Mutations in a nanobody modelled against a PqqD family protein

The starting design is a 118-residue nanobody that lays its CDR3 loop along a strand of the target, a PqqD family protein from Bacillota, while CDR1 rests against a neighbouring helix.

Target sequence: MKVKKDFVARKVGDSDIVVATGKAVKHFNGYITLNETGRFLWDLLGRDVAETELVDKMLEEYDVERETAERDVKNFLNVLAENGILEK

Starting design: EVQLQESGGGLVQAGGSLRLSCAASGSTSFINIMGWYRQAPGKQREVVAVISIGGSTKYVDSVKGRFTISRDNAKNTVYLQMNSLKPEDTAVYYCNVEQTAGLTIHEWGKGTLVTVSS

The predicted pose of the binder on its target:
């Protein structure tokens, strides 16, 4: 799975913001803010990656328990998928 | 994507009341903040009131004591009771949701017009 090319991350001040472009503008009236871990996952989703690889990368980068990383990655992906941001 | 359907706007005399509703449907997972923004002609969009999933509220000072925000979490619906309306409350009122799960997705509805005549 990966993020659609129609969603572009940019830095605005101290914040990482994702905006819809192209055809996605018709279906998405809003914007996305990413915290540090959210930007980390977003960047990994720039290419096709498995959910398990995202979890493994989280465990390598952060001091978190596996169960917490699995839940957070699953919730992150679910919200993206429900809002039409992922290619699966 | 989340679908936001506002209702309850209209024309009302100063001192009157309106109740706005907004139902969220479609992709409604992790909606932790719901709220209302407004935009008067020639002005920037401003927050009016927000309510968390736990029921904590915040209001802009100009509406405190007159407006009450509430939500029904089972229906994913937010309400704005607007009492003692003034001409300066005239604006398009936009429903807002924030979905948070490691990121925050900010979304607005199409808006409902409120006109308060003197």
């Amino acid at each position: 799975m990966k993020v659609k090319k129609d969603f572009v991350a940019r830095k605005v001040g101290d914040s990482d913001i994702v905006v819809a472009t192209g055809k996605a503008v018709k279906h998405f009236n809003g914007y996305i803010t990413l915290n540090e871990t959210g930007r980390f996952l977003w960047d990994l989703l720039g290419r096709d990656v498995a959910e398990t690889e995202l979890v493994d990368k989280m465990l390598e980068e952060y001091d978190v328990e596996r169960e917490t990383a699995e839940r957070d990655v699953k919730n992150f992906l679910n919200v993206l998928a429900e809002n039409g941001i992922l290619e699966k | 994507e989340v679908q936001l359907q506002e209702s309850g706007g209209g024309l009302v005399q100063a001192g009157g009341s309106l109740r706005l509703s907004c139902a969220a449907s479609g992709s409604t997972s992790f909606i932790n903040i719901m709220g209302w923004y407004r935009q008067a002609p020639g002005k920037q969009r401003e927050v009016v009131a927000v309510i968390s999933i736990g029921g904590s509220t915040k209001y802009v000072d100009s509406v405190k004591g007159r407006f009450t925000i509430s939500r029904d979490n089972a229906k994913n619906t937010v309400y704005l009771q607007m009492n003692s309306l003034k001409p300066e409350d005239t604006a398009v009122y936009y429903c807002n949701v924030e979905q948070t799960a490691g990121l925050t997705i900010h979304e607005w509805g199409k808006g409902t017009l409120v006109t308060v005549s003197s």

Numbering is sequential along each chain and follows no antibody scheme. The binder's Thr104, His106 and Trp108 form backbone hydrogen bonds with the target's Thr33, Tyr31 and Asn29. Its Leu103 and Ile105 face a largely hydrophobic target surface that includes Phe28, Ile32, Leu34, Phe76 and Val79. All structures and effects described here are model predictions, and none has been measured in an experiment. Each step mutates the working design, the best so far, and is compared with it.

Step 1 puts leucine in place of Ser27 in CDR1 and isoleucine in place of Gly102 in CDR3. The variant is predicted to bind worse and is dropped. Ser27 lies against the target's Glu82, while Gly102 only grazes its Asn35, Gly38 and Phe76. The variant has no reliable pose, so neither new side chain can be assessed.

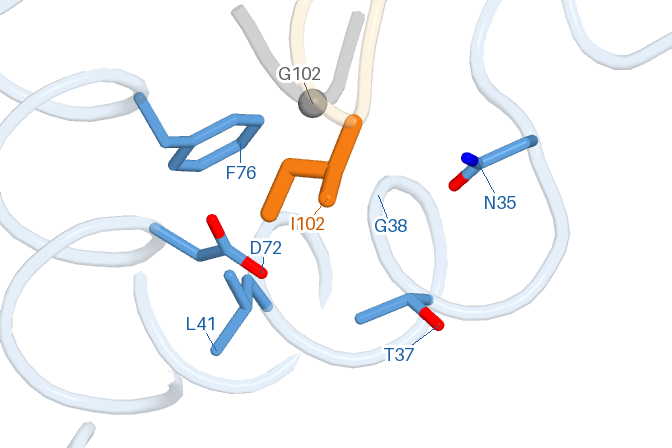
Isoleucine in place of Gly102 near the target's Asn35, Gly38 and Phe76, with the old residue gray, the new one orange and the target blue. Dashes in these pictures mark polar contacts in a single prediction; the text follows the consensus of the predictions, so the two can differ.

Step 2 introduces lysine in place of Thr104 and leucine in place of Ile105. The predicted effect is negative, and the working design stands. Thr104 pairs with the target strand, and Ile105 packs against the target's Phe28, Ile32, Val79 and Asn83. Both original residues are beta-branched, a shape that suits strands, which may explain why the variant finds no dependable placement.

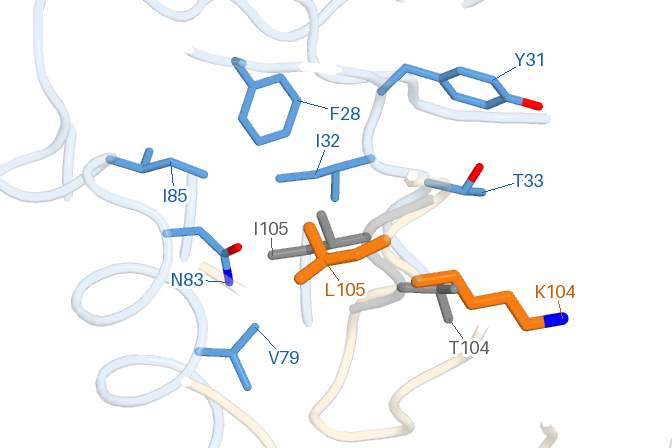
Lysine in place of Thr104 and leucine in place of Ile105, with the target's Phe28, Ile32, Thr33 and Val79.

In step 3, arginine in place of Glu107 in CDR3 is predicted to strengthen binding and enters the working design. Both side chains lie against the target's Phe28, and the binder's His106 now also touches the target's Ile32. Arginine's flat, positively charged end may suit an aromatic neighbour better than a carboxylate does.

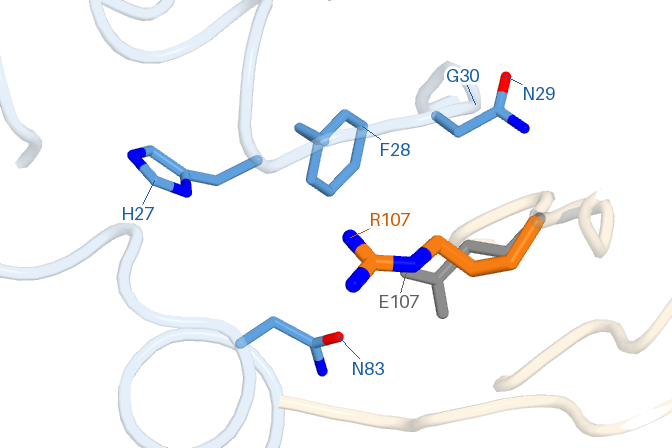
Arginine in place of Glu107, with the target's Phe28 and Asn83.

Step 4 tests asparagine in place of Gln99 in CDR3. It is predicted to bind far worse and is discarded. Gln99 hydrogen bonds to the target's Asn83, whereas the variant cannot be placed with confidence. Asparagine offers the same amide on a shorter chain, so reach may matter here.

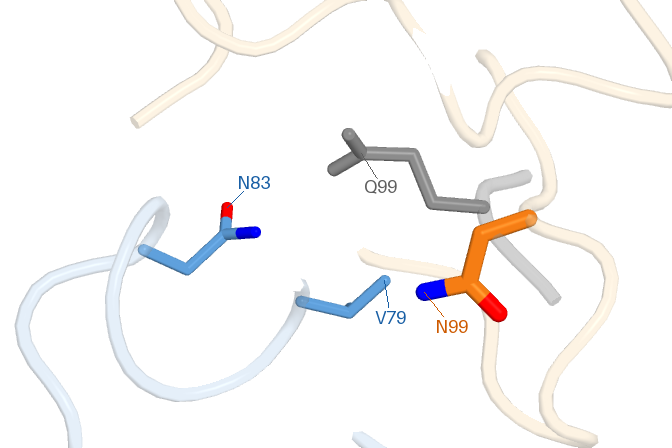
Asparagine in place of Gln99, overlaid on the earlier design's pose, with the target's Val79 and Asn83.

Step 5 combines tyrosine in place of Phe30 in CDR1 with asparagine in place of Leu103. The pair is predicted to bind better and is kept. Asn103 still packs against the target's Leu34 and Phe76, and trades Ile32 and Leu80 for a hydrogen bond to the backbone of Asn35. The binder's His106 gains a hydrogen bond to the target's Tyr31. However, Tyr30 makes no stable contact where Phe30 met the target's Asn75 and Val79, and the binder loses contacts with Glu82 and the bond from Gln99 to Asn83. These mixed changes do not clearly explain the gain.

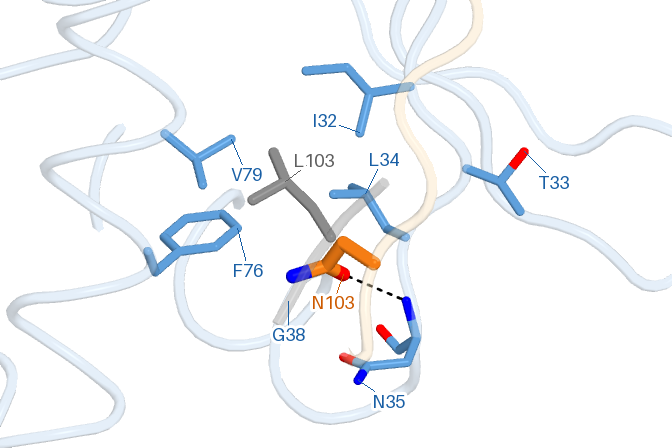
Asparagine in place of Leu103, with the target's Leu34, Asn35 and Phe76.

Step 6 uses isoleucine in place of Asn103 and arginine in place of Ile105. The predicted effect is strongly negative, so neither is retained. Asn103's hydrogen bond is given up, and a long, charged side chain replaces one packed against the target's Ile32 and Val79. Burying that charge could be costly, although no trustworthy pose is available to show it.

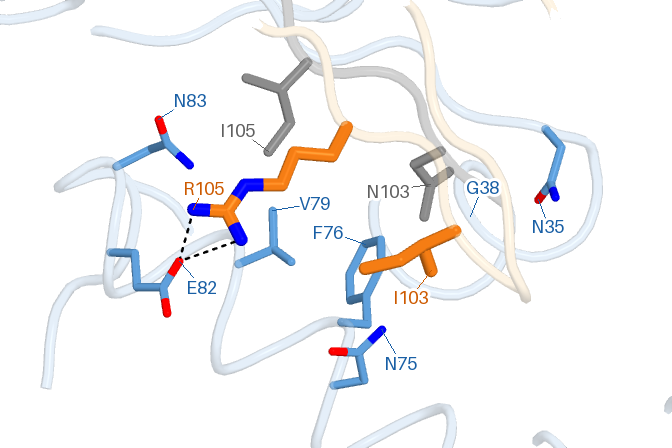
Isoleucine in place of Asn103 and arginine in place of Ile105, with the target's Asn35, Phe76 and Val79.

In step 7, serine in place of Arg107 is predicted to weaken binding, and arginine stays. In the working design, Arg107 covers the target's Phe28 and now also hydrogen bonds to its Asn83. Serine only brushes the target's Asn29 and Gly30, and appears too short to do either job.

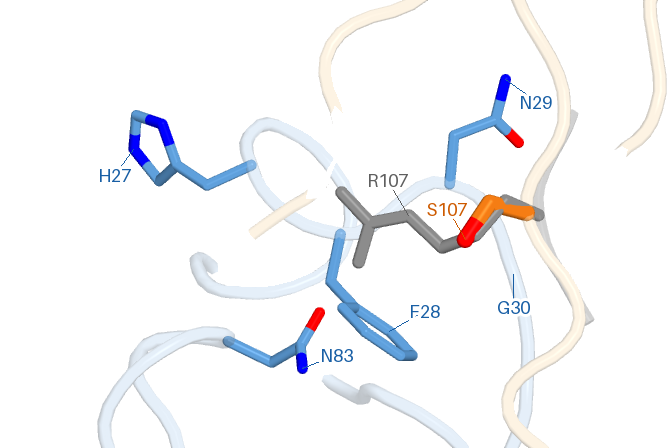
Serine in place of Arg107, with the target's Phe28, Asn29, Gly30 and Asn83.

Step 8 puts glutamate in place of Asn32 in CDR1 and isoleucine in place of Asn103. This variant is predicted to bind better and becomes the working design. Ile103 gives up the bond to the target's Asn35 but adds Ile32 and Val79 to its packing against Leu34 and Phe76, a natural fit for a hydrophobic side chain. The binder's Tyr30 now packs against and hydrogen bonds to the target's Asn75, and Ser27 returns to Glu82. Binder position 32 has no lasting contact before or after, so Ile103 is the likelier contributor, though it is not tested alone. Its success here points to Arg105 as the problem in step 6.

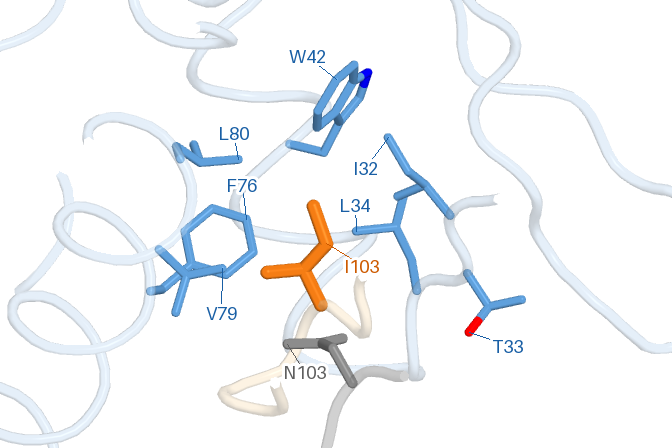
Isoleucine in place of Asn103, with the target's Ile32, Leu34, Phe76 and Val79.

Step 9 pairs phenylalanine in place of His106 with lysine in place of Arg107. It is predicted to weaken binding sharply and is set aside. Lysine keeps arginine's contacts, and phenylalanine keeps the backbone bond and packing with the target's Tyr31. The new ring cannot make histidine's side-chain hydrogen bonds to the target's Tyr31 and Thr33, and the binder's Gly109 loses its bond to Asn29. Those polar losses are a plausible cause, but lysine may contribute.

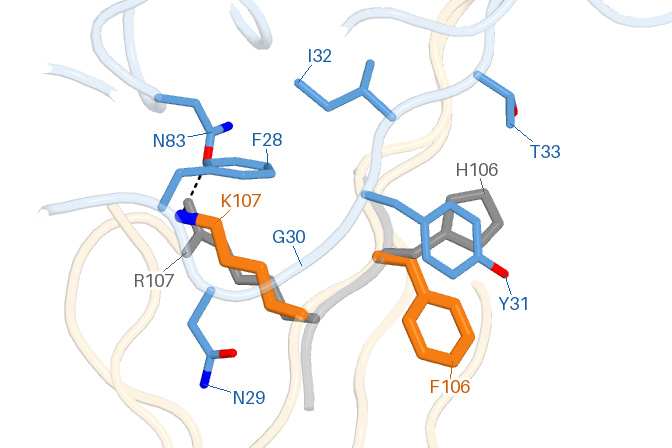
Phenylalanine in place of His106 and lysine in place of Arg107, with the target's Phe28, Tyr31, Thr33 and Asn83.

Step 10 tries histidine in place of Gln99 and leucine in place of Ile105. The variant is predicted to bind much worse and is rejected. The original residues both contact the target's Asn83, and no convincing pose emerges without them. Either the glutamine's reach or the isoleucine's shape could be what is missed.

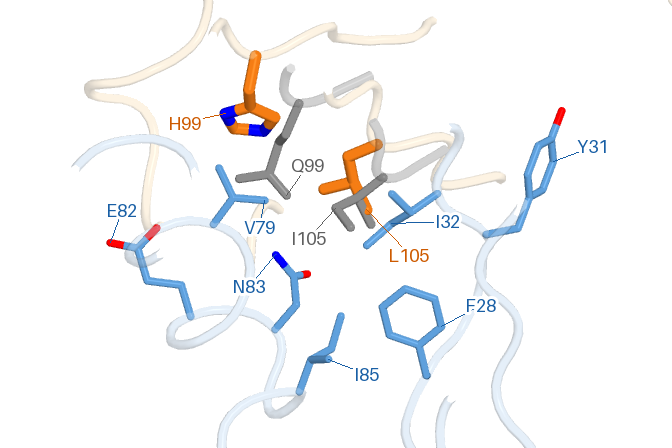
Histidine in place of Gln99 and leucine in place of Ile105, with the target's Phe28, Ile32, Val79 and Asn83.

Step 11 restores leucine in place of Ile103 and glutamate in place of Arg107. The predicted effect is negative, and the working design is unchanged. Leucine fills much the same site, touching the target's Leu80 instead of Val79. Glutamate keeps Phe28 but loses Asn83, and the binder's Gly102 and His106 lose hydrogen bonds to the target's Asn35 and Tyr31, despite small gains elsewhere. The result agrees with the preference for arginine in step 3.

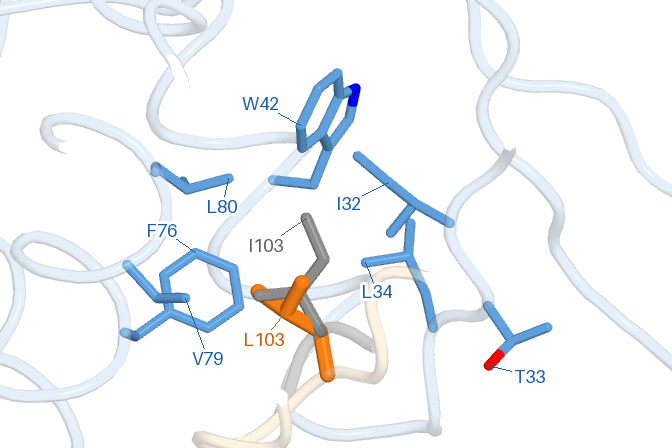
Leucine in place of Ile103, with the target's Ile32, Leu34, Phe76, Val79 and Leu80.

Step 12 brings threonine in place of Tyr30 and isoleucine in place of Thr104. The pair is predicted to bind far worse and is not kept. Tyr30 by now hydrogen bonds to the target's Asn75 and Asn78 and packs against Val79, a span threonine probably cannot cover. The variant's pose is unreliable, leaving the effect on strand pairing at position 104 unknown.

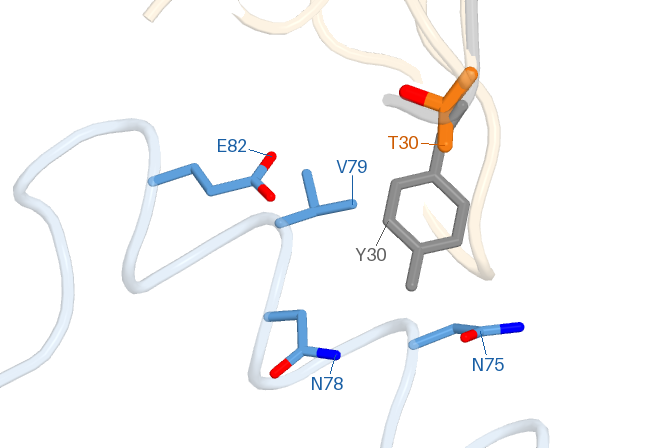
Threonine in place of Tyr30, with the target's Asn75, Asn78 and Val79.

In step 13, glutamine in place of Ala101 in CDR3 and valine in place of Arg107 are predicted to weaken binding greatly, and both are dropped. Gln101 adds the target's Val79 to alanine's contact with Asn75, while the binder's Tyr30 loses Asn78. Valine, like serine, fails to reach the target's Phe28 and Asn83, which probably accounts for part of the loss.

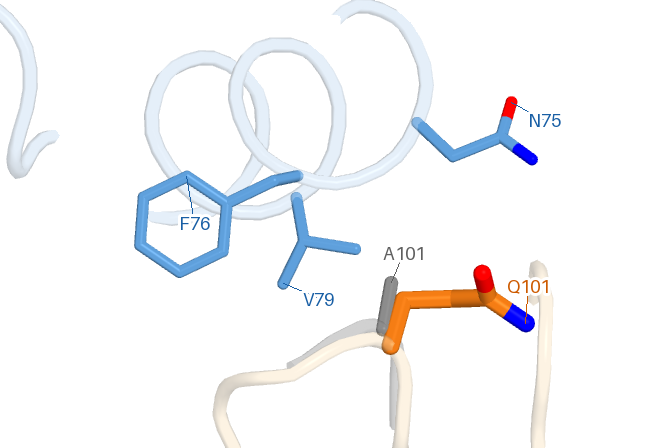
Glutamine in place of Ala101, with the target's Asn75, Phe76 and Val79.

Step 14 tests isoleucine in place of Ser27. The predicted effect is strongly negative, so serine remains. Isoleucine hardly meets the target's Glu82, whose backbone bond shifts from the binder's Glu1 to Val2. The binder's Thr28 gains bonds to Glu82, but Tyr30 loses Asn75. A bulky hydrophobic residue beside this acidic site seems to displace CDR1.

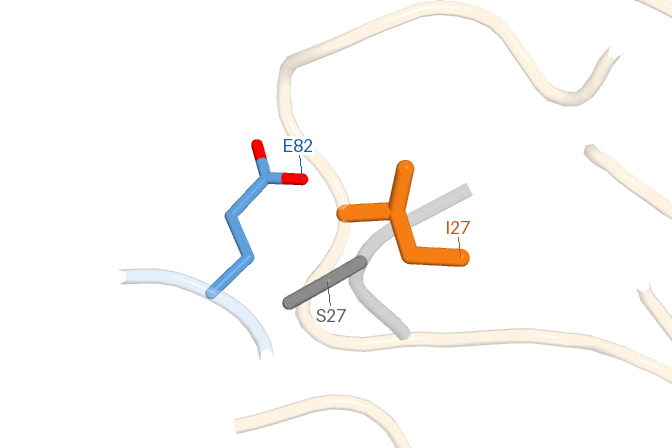
Isoleucine in place of Ser27, with the target's Glu82.

Step 15 combines phenylalanine in place of Gly102 with leucine in place of Ile105. It is predicted to bind much worse and is discarded. In the working design, Gly102 forms a backbone hydrogen bond with the target's Asn35. The variant has no credible pose, as with every variant carrying Leu105, so the phenylalanine cannot be judged separately.

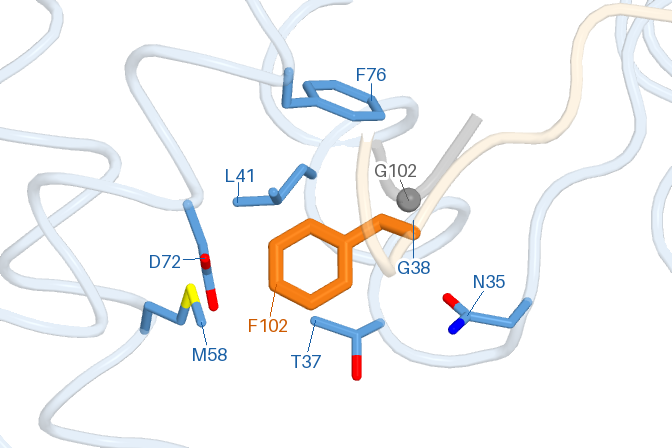
Phenylalanine in place of Gly102, with the target's Asn35, Thr37, Asp72 and Phe76.

Step 16 puts threonine in place of Tyr30 and leucine in place of Gly102. The predicted effect is large and negative, and neither mutation is adopted. As in step 12, removing the tyrosine that lies along the target helix coincides with an uncertain pose, although the leucine may share responsibility.

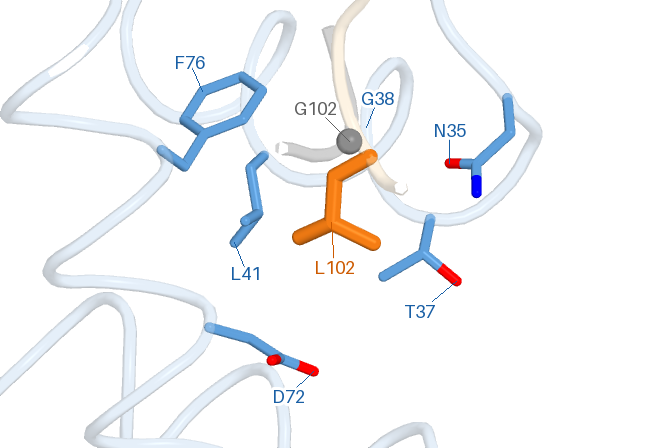
Leucine in place of Gly102, with the target's Asn35, Gly38 and Phe76.

Step 17 pairs leucine in place of Gly102 with serine in place of His106. The variant is predicted to bind worse and is also dropped. Leu102 keeps the backbone bond to the target's Asn35 and packs against Asn35, Thr37, Asp72 and Phe76, so a side chain can fit here. Ser106 loses the side-chain bonds to the target's Tyr31 and Thr33, and Gly109 again loses Asn29. These losses echo step 9 and may outweigh both the added packing and a new bond from the binder's Glu98 to Tyr31.

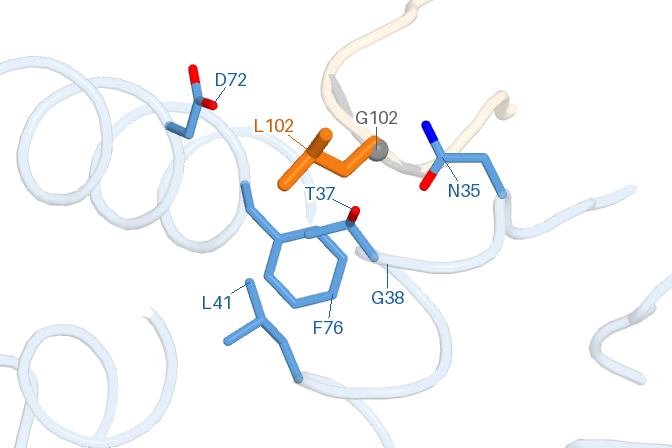
Leucine in place of Gly102, with the target's Asn35, Thr37, Asp72 and Phe76.

The best design overall comes from step 8 and carries Tyr30, Glu32, Ile103 and Arg107. It is predicted to bind far better than the starting design, with moderate confidence in the modelled interface.

Final design: EVQLQESGGGLVQAGGSLRLSCAASGSTSYIEIMGWYRQAPGKQREVVAVISIGGSTKYVDSVKGRFTISRDNAKNTVYLQMNSLKPEDTAVYYCNVEQTAGITIHRWGKGTLVTVSS

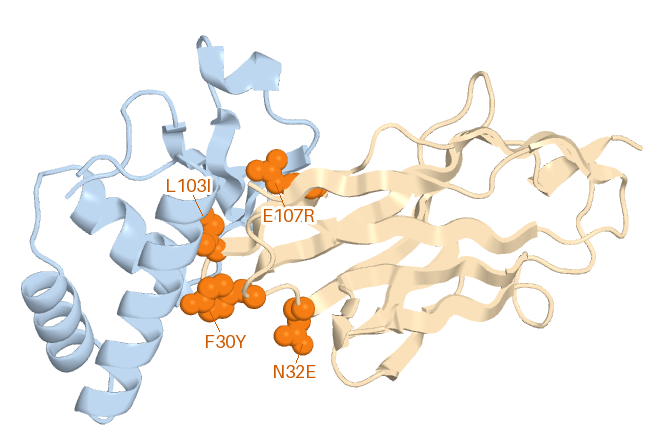
The whole final complex, with the target pale blue, the binder pale orange and the side chains that differ from the start as orange spheres.

The predictions favor a binder whose backbone pairs with the target from Asn29 to Asn35, through positions 102, 104, 106 and 108. Isoleucines at binder positions 103 and 105 cover the hydrophobic surface around the target's Ile32 and Val79, although 103 also accepts asparagine. Beside them, the favored side chains have reach and can hydrogen bond: histidine at 106 for the target's Tyr31 and Thr33, arginine at 107 for Phe28 and Asn83, glutamine at 99 for Asn83, and tyrosine at 30 for Asn75 and Asn78.

Single mutations argue against a short or acidic residue at 107, a shorter amide at 99 and a bulky hydrophobic residue at 27. Replacing Ile105, His106, Thr104 or Gly102, or shrinking Tyr30, is also disfavored in the predictions, but that evidence comes only from paired mutations.